Q: The target is a putative pterin-4-alpha-carbinolamine dehydratase from Aquificota: MVRKLSEEEVKRELENLEGWEFCKDYIQKEFSTKNWKTTIFVVNAIASLAEAQWHHPDLEVSFKKVKVKLTTHEAGGITERDIKLAKSIDELVKEILKH

The starting binder is a 126-residue nanobody: QVQLVESGGGLVQPGGSLRLSCAASGFTFSKHNMNWVRQPPGKGLEWVSGIDGDSSETTYADSVEGRFTIIRDNDKKMVYLQMTSLKTEDTAVYYCAKDLTFIITPGGIGIAPDSEGQGTQVTVSS

Co-folded model of the target and the binder:
């Protein structure tokens, strides 16, 4: 059973994550890219991580931007699963944007 | 201020042809993807076609592929949609859209244009 994190717990977790925002019932981060090809590459990377963890974000994809929104609907808020996926996304996307 | 002005809609019979135009201003036209989206009666927005800034890639919804052609003219800041072999199900208000945000959820994929015009009505009827 996955426990809903308190607002204080979420904010503490986000102190260790760069650029993630607390938005009531979800956390979100926007990644900027240099072109459409890189944007799509980031989307594919996030999709792969979501499938591997069986936890799926909402994505908003536009020219040179990917916004990731994470929540656990069955818990009615943010859980450790959201934090784990956010960390994985940060690590992989950071490597993609290096190049 | 971004402005997109669609024109060229009208009433046509099934099997007919129509060419839509979109005049763009207020942004660096050649640096943005342009799209046509449509709203059939009583339904939500539906993506129709897209073209990148240098015309090197065009994409089409399955329902219109082979019948519609998207074209852009960066010198005139125009986007066109050449429609042929029109069907009654093509009846919709057609909008020109600068860039698109694809909203991806487990429940499906939605679209939200960054900017769109007032639209132009296409009616395909006997």
């Amino acid at each position: 059973m996955v426990r809903k994190l308190s607002e204080e717990e979420v904010k503490r977790e986000l102190e260790n994550l760069e650029g993630w925002e607390f938005c009531k019932d979800y956390i979100q981060k926007e990644f900027s890219t240099k072109n459409w090809k890189t944007t799509i590459f980031v989307v594919n990377a996030i999709a792969s991580l979501a499938e591997a963890q069986w936890h799926h974000p909402d994505l908003e994809v536009s020219f040179k931007k990917v916004k990731v929104k994470l929540t656990t609907h069955e818990a009615g808020g943010i859980t450790e699963r959201d934090i784990k996926l956010a960390k994985s996304i940060d690590e992989l996307v950071k490597e993609i944007l290096k190049h | 201020q971004v402005q997109l002005v669609e024109s060229g809609g009208g009433l046509v019979q099934p099997g007919g042809s129509l060419r839509l135009s979109c005049a763009a201003s207020g942004f660096t036209f050649s640096k943005h993807n342009m799209n046509w989206v449509r709203q059939p009666p009583g339904k939500g927005l539906e993506w129709v076609s897209g073209i990148d800034g240098d015309s090197s890639e065009t994409t089409y919804a399955d329902s219109v592929e082979g019948r519609f052609t998207i074209i852009r003219d960066n010198d005139k800041k125009m986007v066109y949609l050449q429609m042929t072999s029109l069907k009654t199900e093509d009846t919709a208000v057609y909008y020109c859209a600068k860039d698109l945000t694809f909203i991806i959820t487990p429940g499906g994929i939605g679209i939200a244009p960054d900017s769109e015009g007032q639209g132009t009505q296409v009616t395909v009827s006997s």

How does it sit on the target?

A: The predictions cannot place it reliably. All structures and binding outcomes here are computational estimates, and none has been measured. Residues are numbered sequentially along each chain, without an antibody numbering scheme.

Q: Can you tell me whether the binder mutation I104Y damages the interface?

A: Yes, predicted binding suffers. Tyrosine replaces a branched aliphatic side chain with a larger aromatic one, but neither version has a dependable pose, so contacts cannot explain the loss. The starting design remains the baseline, meaning the best design so far.

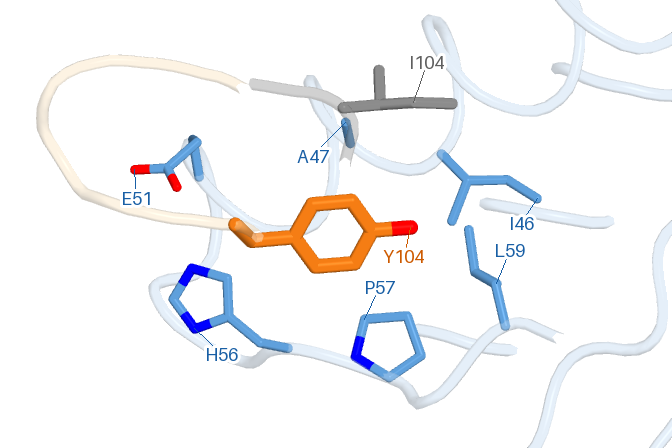
I104Y is shown with the old binder laid onto the new pose, the old side chain in gray, the new in orange and target residues, including H56, P57 and L59, in blue. Each close-up shows one of several predicted models, with close polar atoms joined by dashes; the text goes by what most predictions agree on, which may be fewer bonds.

Q: What does N33D do to binding?

A: It greatly enhances predicted binding, and this mutant becomes the baseline. The nanobody now takes a well-defined position, with its D33 against target F63. Aspartate keeps roughly the shape of asparagine and adds a negative charge, though that one contact does not explain so large a gain.

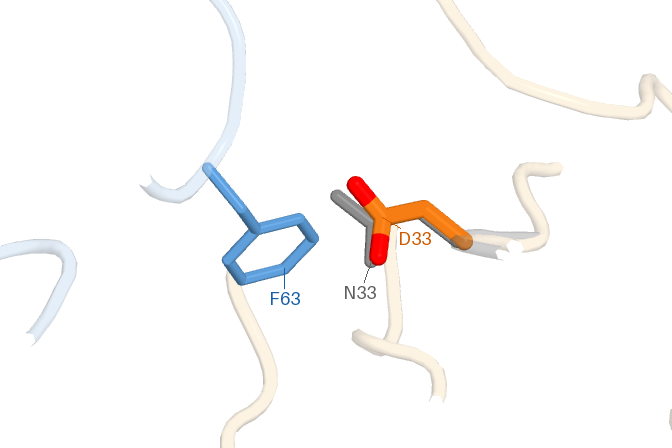
N33D is shown beside target F63, with the old binder laid onto the new pose.

Q: Would you expect T101Y to destabilise the complex?

A: Yes, the modelled complex is strongly destabilised. Binder T101 rests against E60 on a target strand, whereas the tyrosine mutant cannot be placed reliably. A bulky ring may not fit where the compact, strand-friendly threonine does.

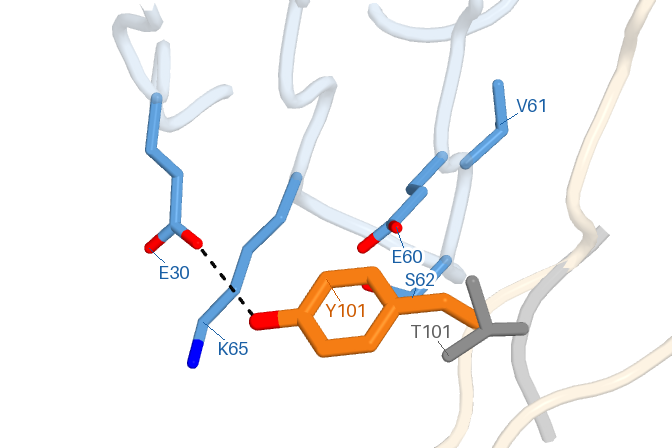
T101Y is shown with target E60, V61 and S62.

Q: Is D33W/D54V/E57F a stronger binder than the baseline, or a weaker one?

A: A much weaker one, by prediction. In the baseline, binder D33 touches target F63, binder D54 forms a salt bridge with target K64, and binder E57 hydrogen-bonds to the backbone of target W36 while lying against W36 and F63. With all three acids made hydrophobic, no clear pose remains. Lost polar contacts are a plausible cause, but no single mutation can be blamed.

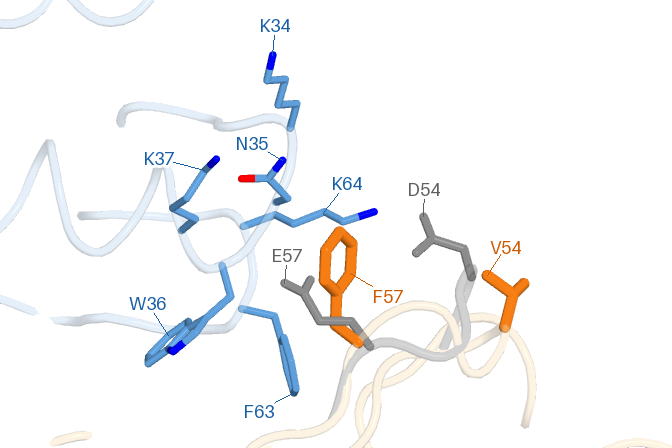
E57F and D54V are shown near target W36, F63 and K64, with the mutant laid onto the earlier pose.

Q: If D54S/E57D/L100D were made, would binding suffer?

A: Yes, predicted binding suffers badly, and the placement becomes uncertain. Serine removes the charge that pairs with target K64, aspartate shortens the side chain reaching target W36, and L100D puts a charge where leucine grazes target V61 and S62. This mutant cannot separate those effects.

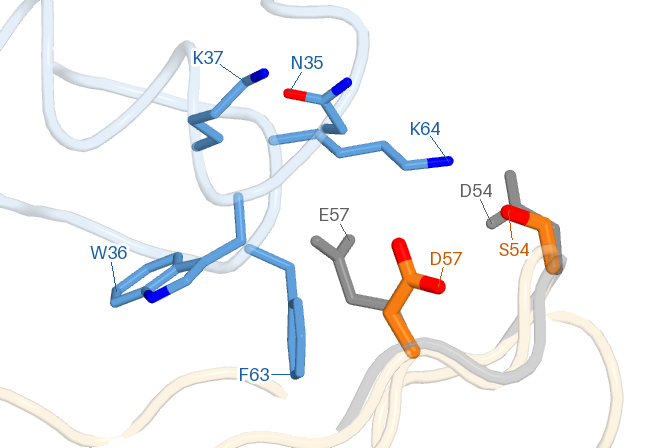
E57D and D54S are shown near target W36, F63 and K64, with the mutant laid onto the earlier pose.

Q: Does F102L damage the interface?

A: Yes, binding is expected to fall sharply. Binder F102 lies against target W36, and its backbone hydrogen-bonds to that of target V61. Leucine could make the same backbone bond, yet the mutant has no convincing pose, which suggests that the aromatic ring's packing against tryptophan matters.

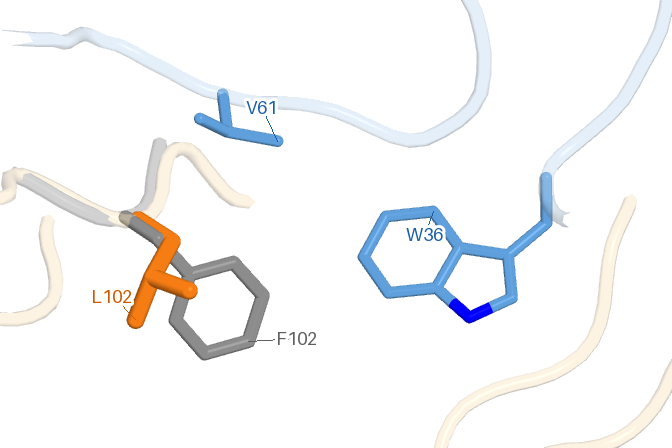
F102L is shown with target W36 and V61.

Q: Explain what E57D does on its own.

A: It enhances predicted binding and joins N33D in the baseline. Binder D57 keeps the hydrogen bond to the target W36 backbone and the contact with target F63, but gives up glutamate's packing against W36. The shorter, less flexible side chain may hold that bond at less cost. The loss with D54S/E57D/L100D therefore probably comes from its other mutations or from the combination.

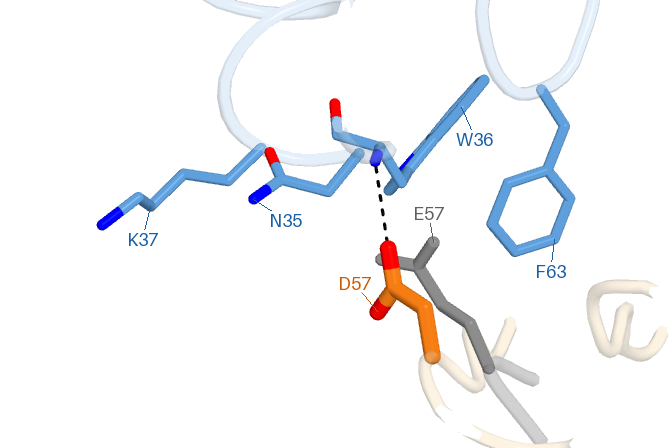
E57D is shown with target N35, W36, K37 and F63.

Q: Would you expect I104R to destabilise the complex?

A: Yes, the predicted destabilisation is large. Binder I104 meets target L59 through both a backbone-to-backbone hydrogen bond and packing. With arginine, the nanobody has no settled position, perhaps because a long, charged side chain is a poor partner for leucine.

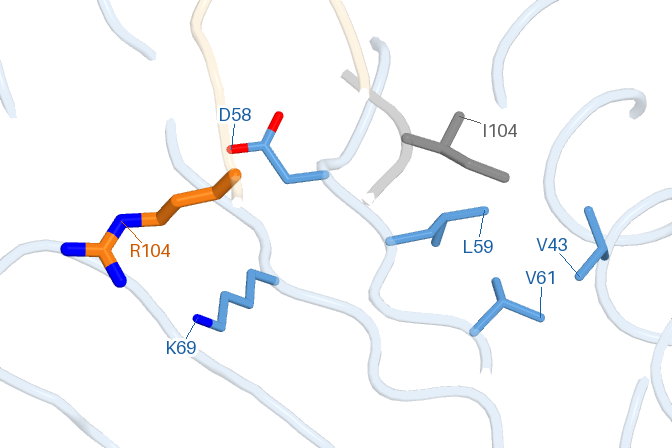
I104R is shown near target V43, L59 and V61, with the mutant laid onto the earlier pose.

Q: Which better describes D57N/T59Y/I104M, stronger than the baseline or weaker?

A: Far weaker in the predictions, with no reliable pose. Binder D57 loses its charge where it bonds to the target W36 backbone. Binder T59, which nestles against target W36 and F63, grows much larger, and binder I104 trades its branched shape for a flexible chain beside target L59. Any of these could contribute.

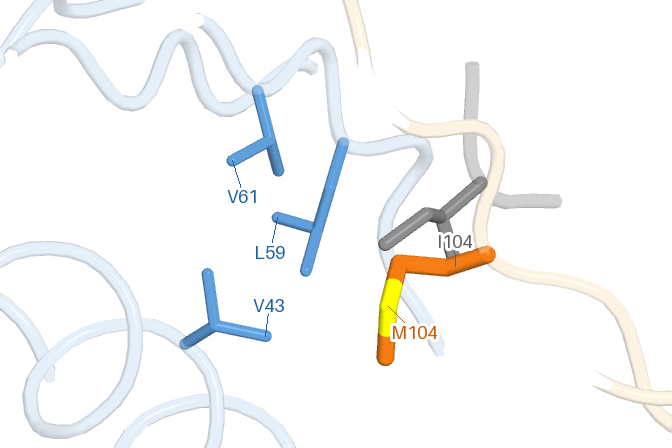
I104M is shown with target V43, L59 and V61.

Q: If F102G were made, would binding suffer?

A: Yes, computed binding drops steeply, and the pose becomes uncertain. Glycine removes the ring that meets target W36 and may loosen the backbone that pairs with target V61. Since leucine also fares poorly, the position appears to need more than a merely hydrophobic side chain.

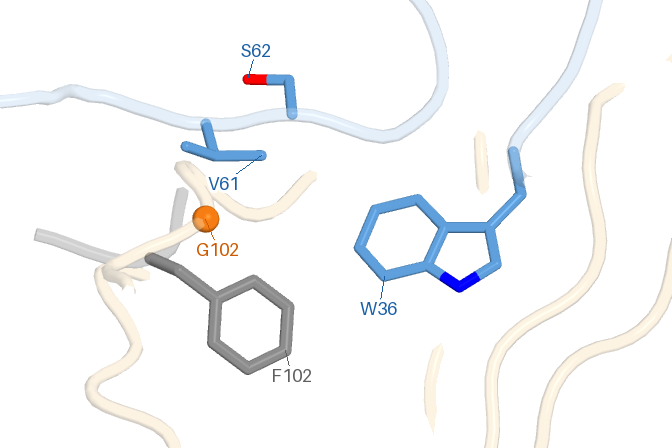
F102G is shown near target W36, V61 and S62, with the mutant laid onto the earlier pose.

Q: Can you tell me whether P106G damages the interface?

A: No, predicted binding holds at about the same level, and the baseline keeps its proline. Binder P106 only brushes target H56, P57 and D58, while glycine just brushes D58. The proline ring seems to contribute little at this edge of the interface.

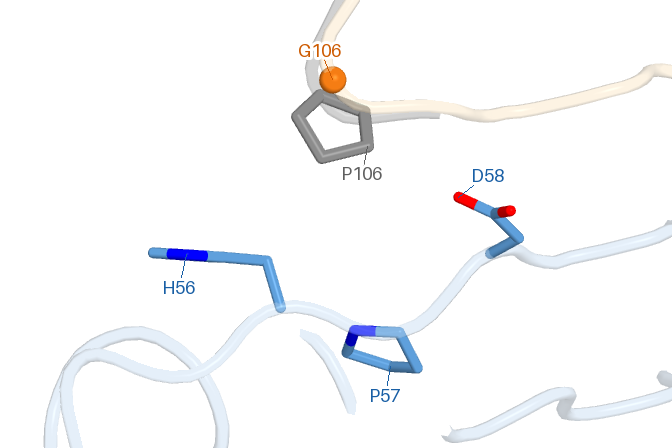
P106G is shown with target H56, P57 and D58.

Q: What does G50W do to binding?

A: It severely impairs predicted binding. Binder G50 scarcely reaches target F63, while tryptophan presses against it. Binder W47 also gains contact with that ring, and binder F102 with target V61 and F63. However, binder D33 and D52 lose their contacts with F63, and binder D57 loses its hydrogen bond to target W36. The added bulk seems to displace a better arrangement.

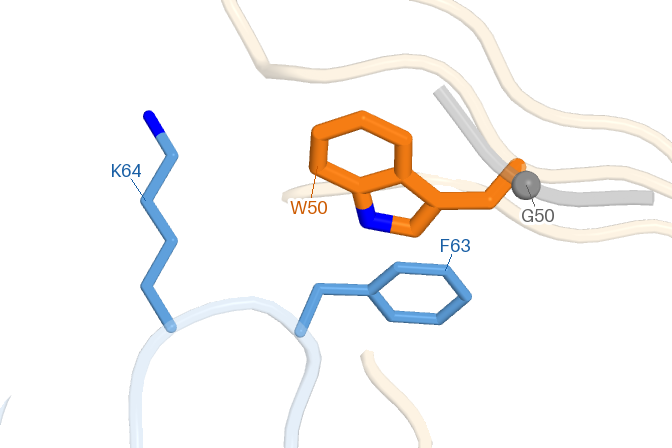
G50W is shown with target F63 and K64.

Q: Would you expect S55G/P106S/G110Q to destabilise the complex?

A: No, the modelled complex is stabilised, and all three mutations enter the baseline. Binder positions 55 and 110 make no consistent target contact before or after, and binder S106 only skims target D58. The contacts do not explain the gain. A change in the loops' preferred shapes is possible, but no one mutation can take the credit.

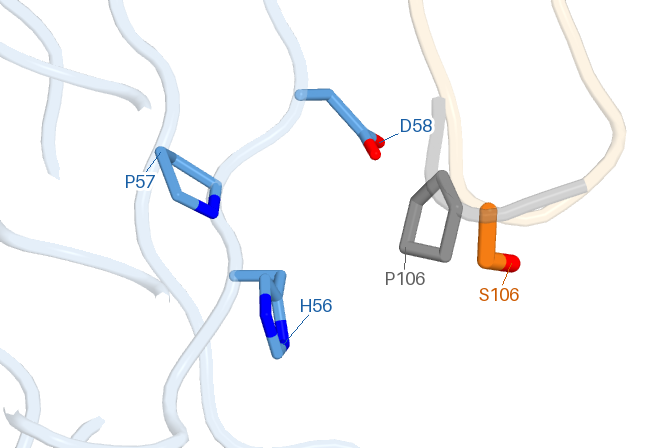
P106S is shown with target H56, P57 and D58.

Q: Is G50I/T101S/S106T a stronger binder than the baseline, or a weaker one?

A: A much weaker one is predicted, despite several new contacts. Binder I50 meets target F63, binder S101 stays against target E60 and adds a hydrogen bond to target S62, and binder T106 leans on target H56. Elsewhere, binder I103 gains contact with target E60, but binder T59 loses F63. Crowding at position 50 would fit the G50W result, although it is not isolated here.

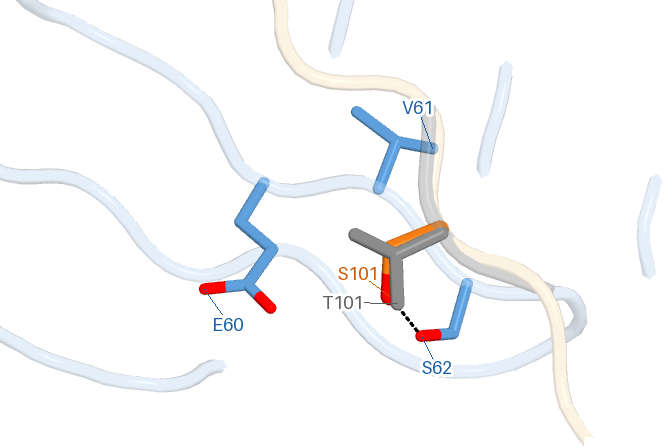
T101S is shown with target E60, V61 and S62.

Q: If G50I/D52I/T105H were made, would binding suffer?

A: Yes, it is expected to suffer greatly. Both isoleucines touch target F63, but the salt bridge from binder D52 to target K64 disappears. Binder T105 rests on target D58, whereas histidine finds no steady partner. Binder D57 also loses its bond to the target W36 backbone, and binder T59 its contact with F63. The added hydrophobic packing apparently cannot make up for these combined losses.

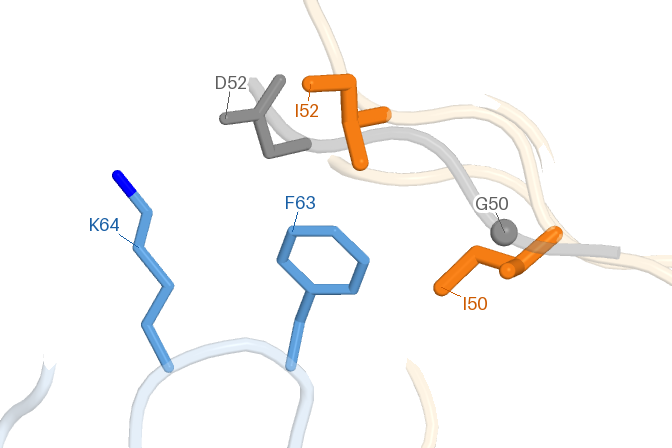
D52I and G50I are shown with target F63 and K64.

Q: Does L100K damage the interface?

A: Yes, predicted binding suffers heavily. Binder L100 only grazes target V61 and S62, yet with lysine the nanobody cannot be placed with confidence. Such light contacts do not explain the loss. Leucine may support the binding loop, or charge may be unwelcome here, and either would fit the mutant containing L100D.

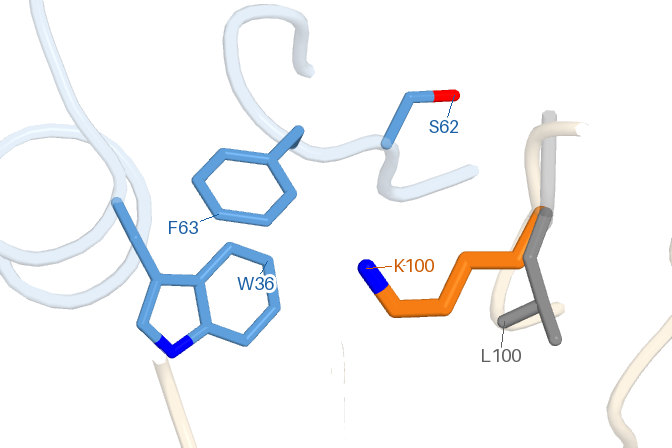
L100K is shown with target W36, S62 and F63.

Q: Which design comes out best overall?

A: The one carrying N33D/S55G/E57D/P106S/G110Q, which has a confidently modelled interface and is predicted to bind far better than the start: QVQLVESGGGLVQPGGSLRLSCAASGFTFSKHDMNWVRQPPGKGLEWVSGIDGDGSDTTYADSVEGRFTIIRDNDKKMVYLQMTSLKTEDTAVYYCAKDLTFIITSGGIQIAPDSEGQGTQVTVSS

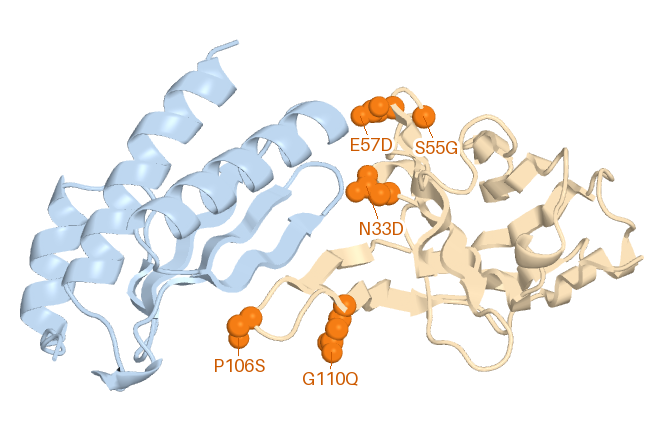
The whole final complex is shown with the target in pale blue, the binder in pale orange and the side chains that differ from the start as orange spheres.

Q: What does this target want from a binder?

A: The predictions favor a binder loop that pairs with the target strand, through backbone hydrogen bonds from binder F102 to target V61 and from binder I104 to target L59. The preferred side chains are an aromatic ring at 102 against target W36, a branched hydrophobic one at 104, and compact threonines at 101 and 105 against target E60 and D58.

Around target F63, they favor small polar binder residues: aspartate at 33, aspartate at 52 to pair with target K64, aspartate at 57 to bond to the target W36 backbone, and threonine at 59. The case for binder D52, T59 and T105 is less direct, since they change only alongside other residues. Binder position 106 appears tolerant of small side chains.

The predictions argue against bulk at binder positions 50 and 101, charge at 100 and 104, and loss of the ring at 102. Extra contacts do not appear to help when they disturb the arrangement around target F63.